Student: How can a small helical protein cover a patch of greasy side chains while accommodating the charged groups around it? That is the problem posed by this cyanobacterial R3H domain-containing protein.

Target: MSETKIQQGQQWLEELLQLIALPASVTPEVLPEAEGGDGFWLKINHEDLSEAQIMRVIGERGTTIDALQYLTNITLNHGIPREEQHPFTVDIGNYRQKRLSELEAIANEVAARVQDTGEEEAIENLSSAERRQMHTFFKEFGNLDTESRGQEPNRNLVVSLRP

Starting minibinder: ELEEIFEEFEKFAKEFLKKFKVPGDDPDDELEQIAEAFGTLFELIVKESSEEEAEITFIKVFKLFKRRVKKR

Backbone model:
Amino acid sequence: MSETKIQQGQQWLEELLQLIALPASVTPEVLPEAEGGDGFWLKINHEDLSEAQIMRVIGERGTTIDALQYLTNITLNHGIPREEQHPFTVDIGNYRQKRLSELEAIANEVAARVQDTGEEEAIENLSSAERRQMHTFFKEFGNLDTESRGQEPNRNLVVSLRP
Amino acid sequence: ELEEIFEEFEKFAKEFLKKFKVPGDDPDDELEQIAEAFGTLFELIVKESSEEEAEITFIKVFKLFKRRVKKR
């Protein structure tokens, strides 16, 4: 039964949020993943937080909420056999859906320009999680390659025509 | 002082990852990712706290992670 593990994630995240002075309840939800299997969503209740606190949970370009998600995954899935592991997603107020739509718009614009000009283009100011998400998105175009170049915080996603 | 606190947390994160041998690609990449994530948390705490309050909070956060990772 996965309910115990997602509840452990819920409780762990709520305790962390309290310690860092951003106290909010967390709503657990099991949802199917695009890659197959189930994912554990931990939704931070934004109604418990001020607008300033919500912005702090998200962080500049989502870096804070991505860090929370990363730390949740490595902590809660630690010591669990790979086939029993479930990915945790940490969200607040539909941030993930809104950000996904923004990134898709950027990707479509870049894809159109690269396909039209044949010249590679770099997408800047993406978190590491966002670069991974964009890699997956660009695979759907079939004729585009992506490569991460540079070092954080100046690591870019470079989009080019597939040879 | 604040930079020393960040360095201590990053060192702890690297020892944390090394102890548990995260399966996957490049272990140096995993160490860098966990250090970055902890660094982000520490920046969040420091923005809203005095240096002394931030240190106490960091210790409590580390204990939370240690409890979850230690299995007996």

Tutor: Each design is compared with the parent sequence, the best so far. Structures and binding outcomes alike are computed, with no affinity measurements behind them.

Student: Binder F65, in helix 3, touches target W12, L71 and T75. Can F65L be regarded as beneficial?

Tutor: No, it is predicted to be detrimental. Leucine keeps only W12, suggesting that the larger ring is needed to span this patch.

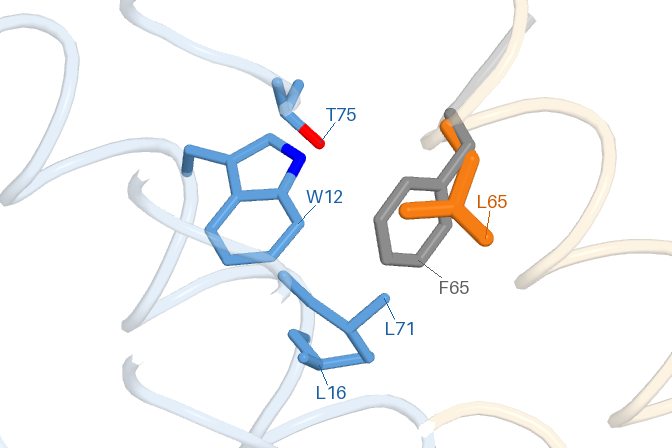
F65L beside target W12, L71 and T75, with the old side chain gray, the new orange and target residues blue. Dashes in these pictures mark polar contacts in a single prediction; a bond that most other predictions lack is treated as absent in the text.

Student: Binder R68, also in helix 3, hydrogen-bonds to target Q8 and touches W12 and T75. Does R68Q sacrifice binding strength?

Tutor: No, predicted strength improves, so it enters the parent sequence. Glutamine loses Q8 here but touches target W12, T75 and L76. A shorter, neutral polar group may suit this partly greasy edge.

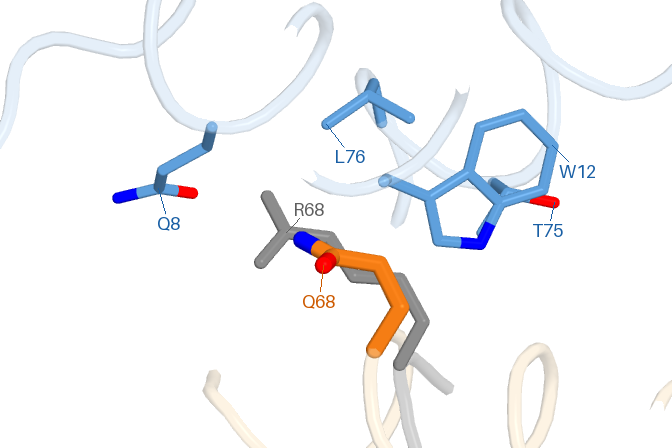
R68Q beside target Q8, W12, T75 and L76.

Student: Binder E30, in helix 2, hydrogen-bonds to target Y70. Should I expect E30K to boost binding?

Tutor: No, expect little change. Lysine only grazes Y70, so that bond seems dispensable. E30 stays.

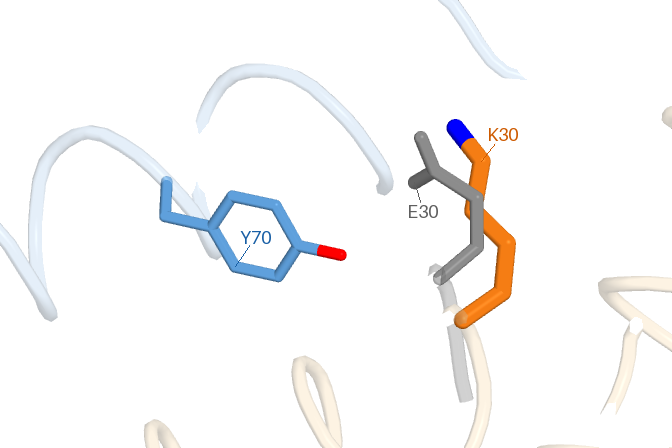
E30K beside target Y70.

Student: Binder L41, midway along helix 2, contacts target I20 and L71. Does L41F tend to improve or spoil binding?

Tutor: It tends to spoil predicted binding. The ring adds target L16 and L68, but may crowd the space between the helices.

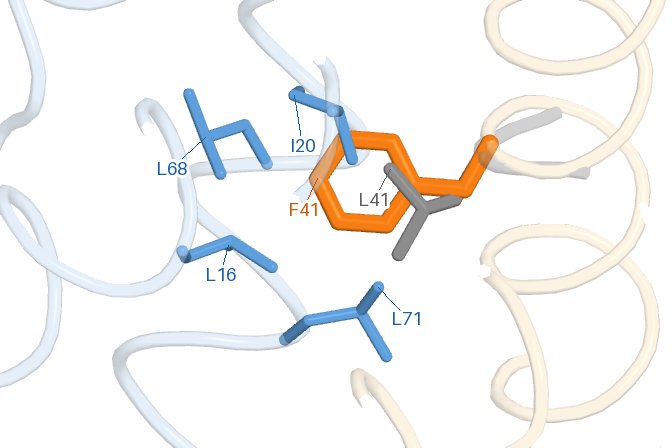
L41F among target L16, I20, L68 and L71.

Student: Binder E48, ending helix 2, forms a salt bridge with target R56. Is E48R beneficial?

Tutor: No, it is predicted to be inconsequential and is not kept. Arginine still lies against R56 despite their like charges, so the bridge probably contributes little.

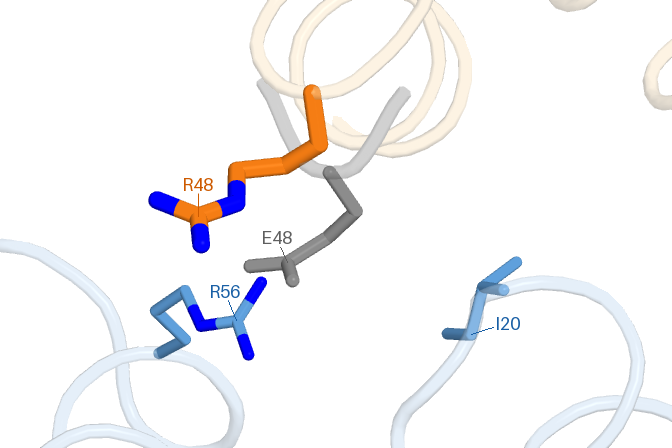
E48R beside target I20 and R56.

Student: Binder K60, in helix 3, rests on target L19. Does K60R sacrifice strength?

Tutor: No, modelled strength is preserved, without a gain worth keeping. Arginine also rests on L19, presumably because either long side chain can cover it.

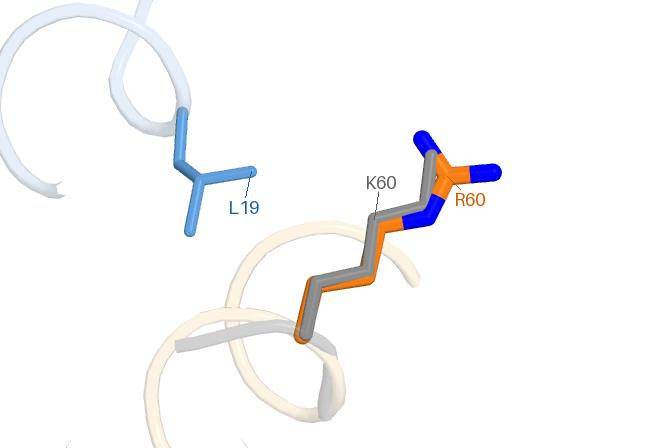
K60R beside target L19.

Student: Binder Q68 touches target W12, T75 and L76. Should I expect a boost from Q68M?

Tutor: No, expect a decline. Methionine keeps W12 and T75 but loses L76. Since glutamine beats both arginine and methionine, a neutral polar tip may matter here.

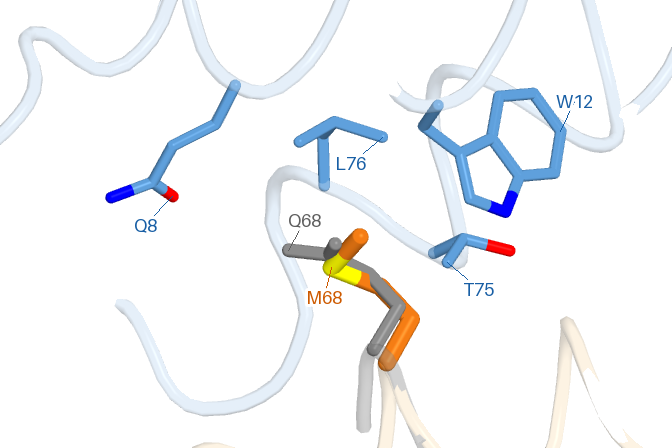
Q68M beside target W12, T75 and L76.

Student: Binder R72, the last residue, just brushes target H78 and I80. Does R72N improve or spoil binding?

Tutor: It improves predicted binding and joins the parent sequence. Asparagine hydrogen-bonds to target K5 and the backbone of T75 and H78, while binder K71 gains a salt bridge with target E3. The compact amide probably anchors the binder's tail.

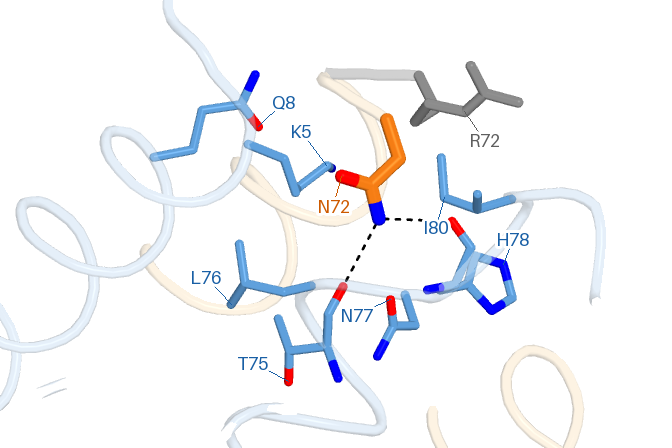
R72N beside target K5, T75 and H78.

Student: In helix 2, binder Q33 touches target Y70, and binder L44 touches target R56. Are Q33N and L44I together beneficial?

Tutor: No, the pair is inconsequential in the predictions and is dropped. Asparagine keeps Y70, while isoleucine trades R56 for target I20, perhaps an even exchange.

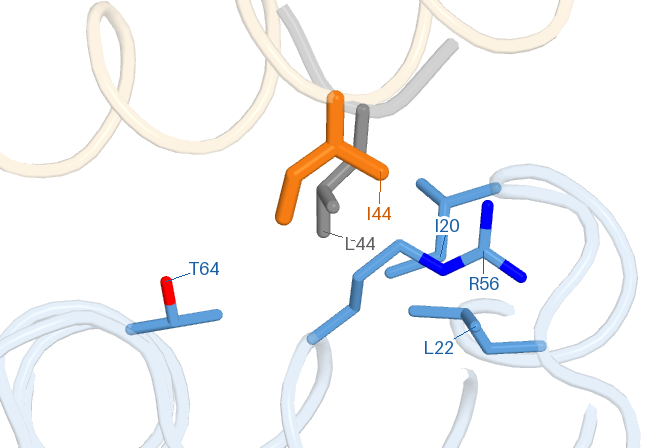
L44I beside target I20, L22 and R56.

Student: Binder L41 contacts target I20 and L71, and binder F65 contacts target W12, L71 and T75. Does combining L41M and F65L sacrifice strength?

Tutor: Yes, predicted strength is sacrificed. Methionine adds target L68, but leucine retains only T75. F65L is already unfavorable alone, so methionine cannot be judged separately.

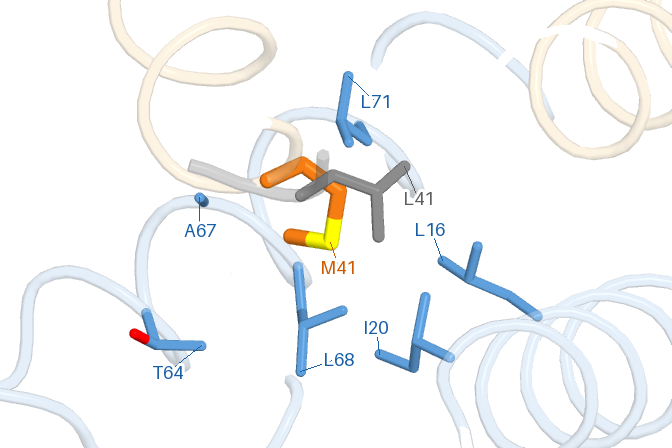
L41M among target I20, L68 and L71.

Student: Binder F20, in helix 1, touches target I74. Should I expect F20Y to boost binding?

Tutor: No, expect about the same, so F20 stays. Tyrosine lies on target H78 instead, and its hydroxyl appears to add nothing.

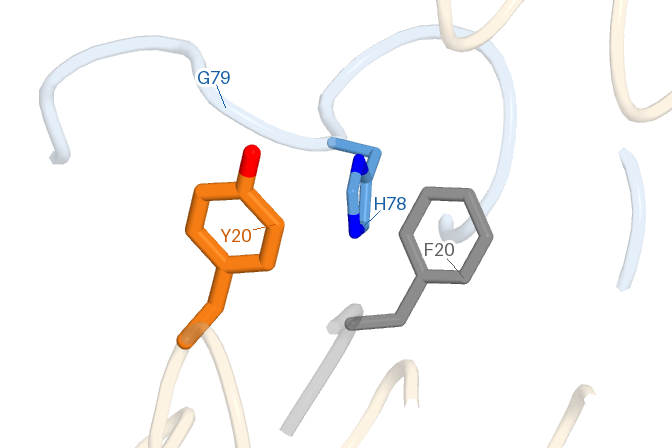
F20Y near target H78 and G79, with the old binder laid onto the new pose.

Student: Binder L41 still sits against target I20 and L71. Does L41Y improve or spoil binding?

Tutor: It spoils predicted binding badly. Like phenylalanine, tyrosine adds target L16 and L68. It probably brings the same crowding, plus the cost of burying a hydroxyl among hydrocarbons.

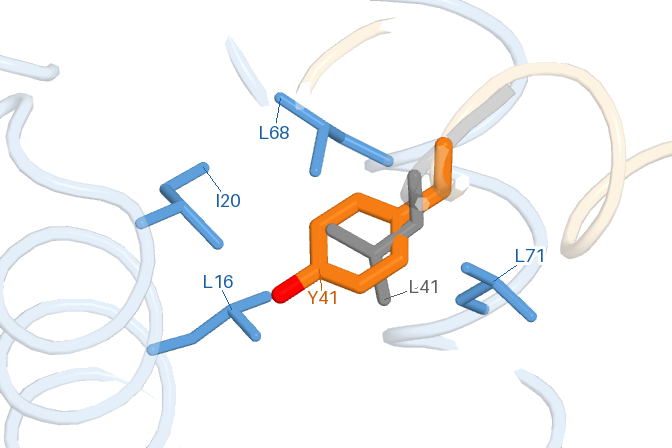
L41Y among target L16, I20, L68 and L71.

Student: Binder F20 touches target I74, while binder K71, ending helix 3, pairs with target E3 and touches Q8. Are F20I and K71S together beneficial?

Tutor: No, they are computed to be inconsequential and are not retained. Isoleucine only skims target H78, and serine has no lasting contact, suggesting that neither original interaction is essential.

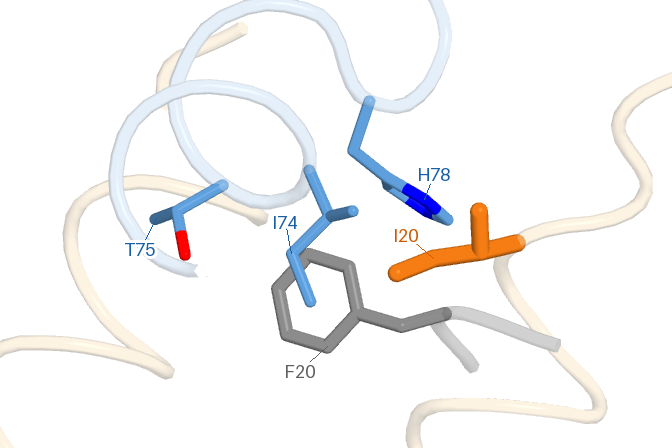
F20I near target I74, T75 and H78.

Student: Binder A37, in helix 2, sits against target A67 and L71. Does A37F sacrifice strength?

Tutor: Yes, predicted strength falls. The ring adds target Y70, but probably hinders the close approach of the helices that alanine allows.

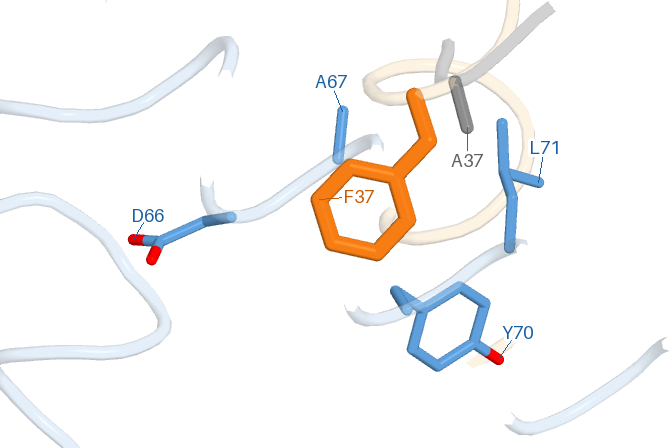
A37F beside target A67, Y70 and L71.

Student: Binder E48 pairs with target R56, while binder S49, in the following loop, has no consistent contact. Should I expect a boost from E48Q with S49M?

Tutor: Yes, a boost is predicted, and both enter the parent sequence. Glutamine gives up the salt bridge but touches target L22 and R56, and methionine reaches target I20. Wider nonpolar coverage may explain it, though neither substitution can be credited alone.

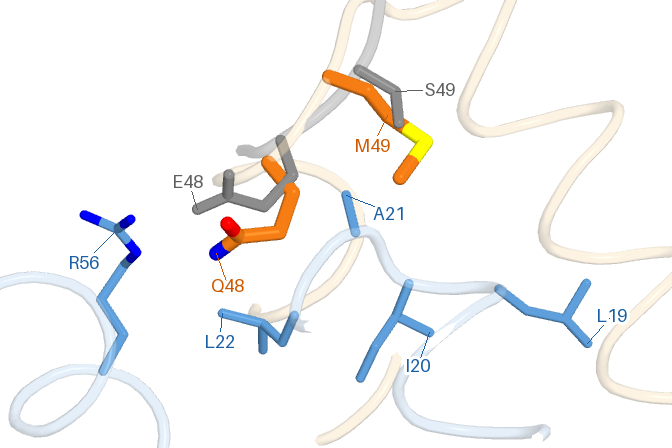
E48Q and S49M beside target I20, L22 and R56.

Student: Binder F16, in helix 1, makes no regular target contact. Does F16W improve or spoil binding?

Tutor: It seems to do neither in the predictions, so F16 stays. Tryptophan reaches target I74 and H78, while binder K71 loses its bridge to target E3. These peripheral contacts may count for little.

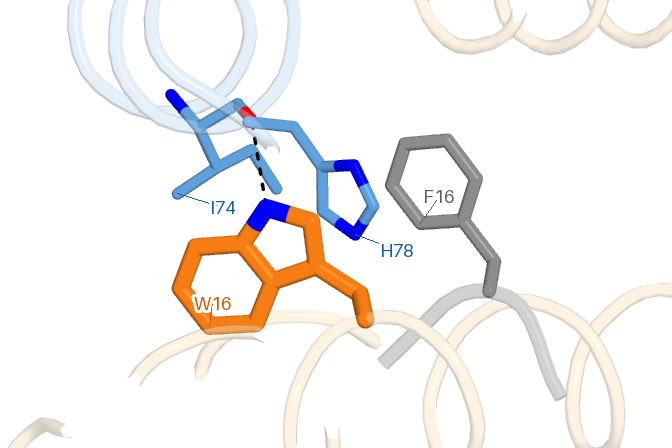
F16W beside target I74 and H78, with the old binder laid onto the new pose.

Student: Binder E1, at the N-terminus, is clear of the target, and binder Q33 now hydrogen-bonds to target Y70. Are E1S and Q33R together beneficial?

Tutor: No, they are predicted to be inconsequential and are left out. Serine makes no stable contact, and arginine lies against Y70 without the hydrogen bond, which again suggests that bonding to this tyrosine is optional.

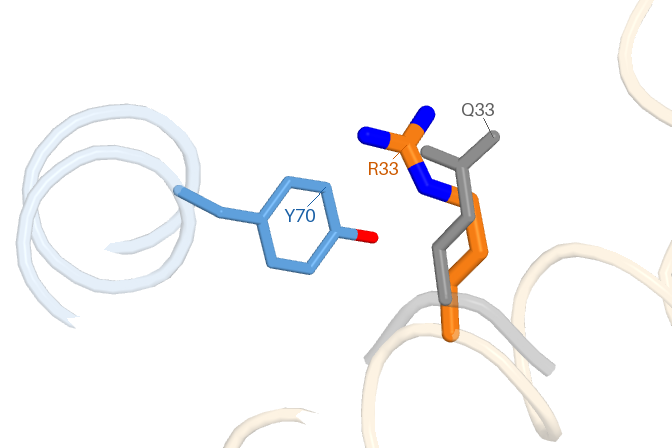
Q33R beside target Y70.

Student: Which design comes out best overall?

Tutor: The one carrying E48Q, S49M, R68Q and N72 in place of R72. It is predicted to bind far better than the start, with a confidently modelled interface.

Final design: ELEEIFEEFEKFAKEFLKKFKVPGDDPDDELEQIAEAFGTLFELIVKQMSEEEAEITFIKVFKLFKRQVKKN

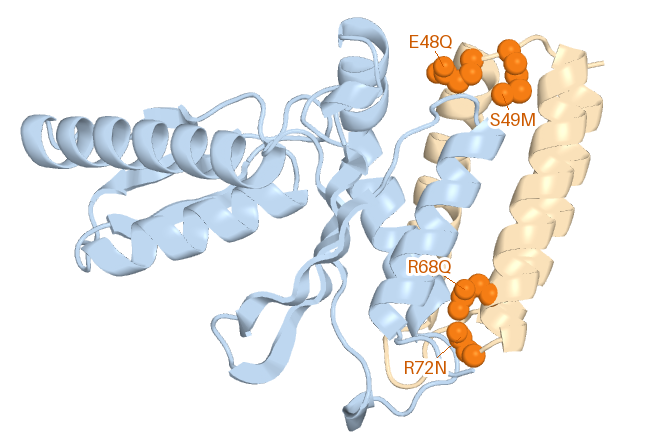
The final complex, with the target pale blue, the binder pale orange and side chains differing from the start as orange spheres.

Student: What does this target want from a binder?

Tutor: The predictions favor a closely fitted nonpolar core on binder helices 2 and 3. That means small A37 against target A67, aliphatic L41 against target L71, and aromatic F65 across target W12, L71 and T75. Binder I34, F38, I45, V61 and L64 complete this surface, though their side chains are never varied.

At one end, the predictions favor neutral amides: binder Q68, which in the final model also hydrogen-bonds to target Q8, and binder N72, bonding to target K5 and nearby backbone. At the other, they favor binder Q48 and M49 together over target I20, L22 and R56. Binder positions 16, 20, 30, 33 and 60 tolerate the substitutions tried, and the salt bridges to target R56 and E3 appear optional.

Avoid aromatic rings at binder positions 37 and 41, especially tyrosine at 41, along with leucine at 65 and methionine at 68. Touching more target residues does not in itself improve predicted binding.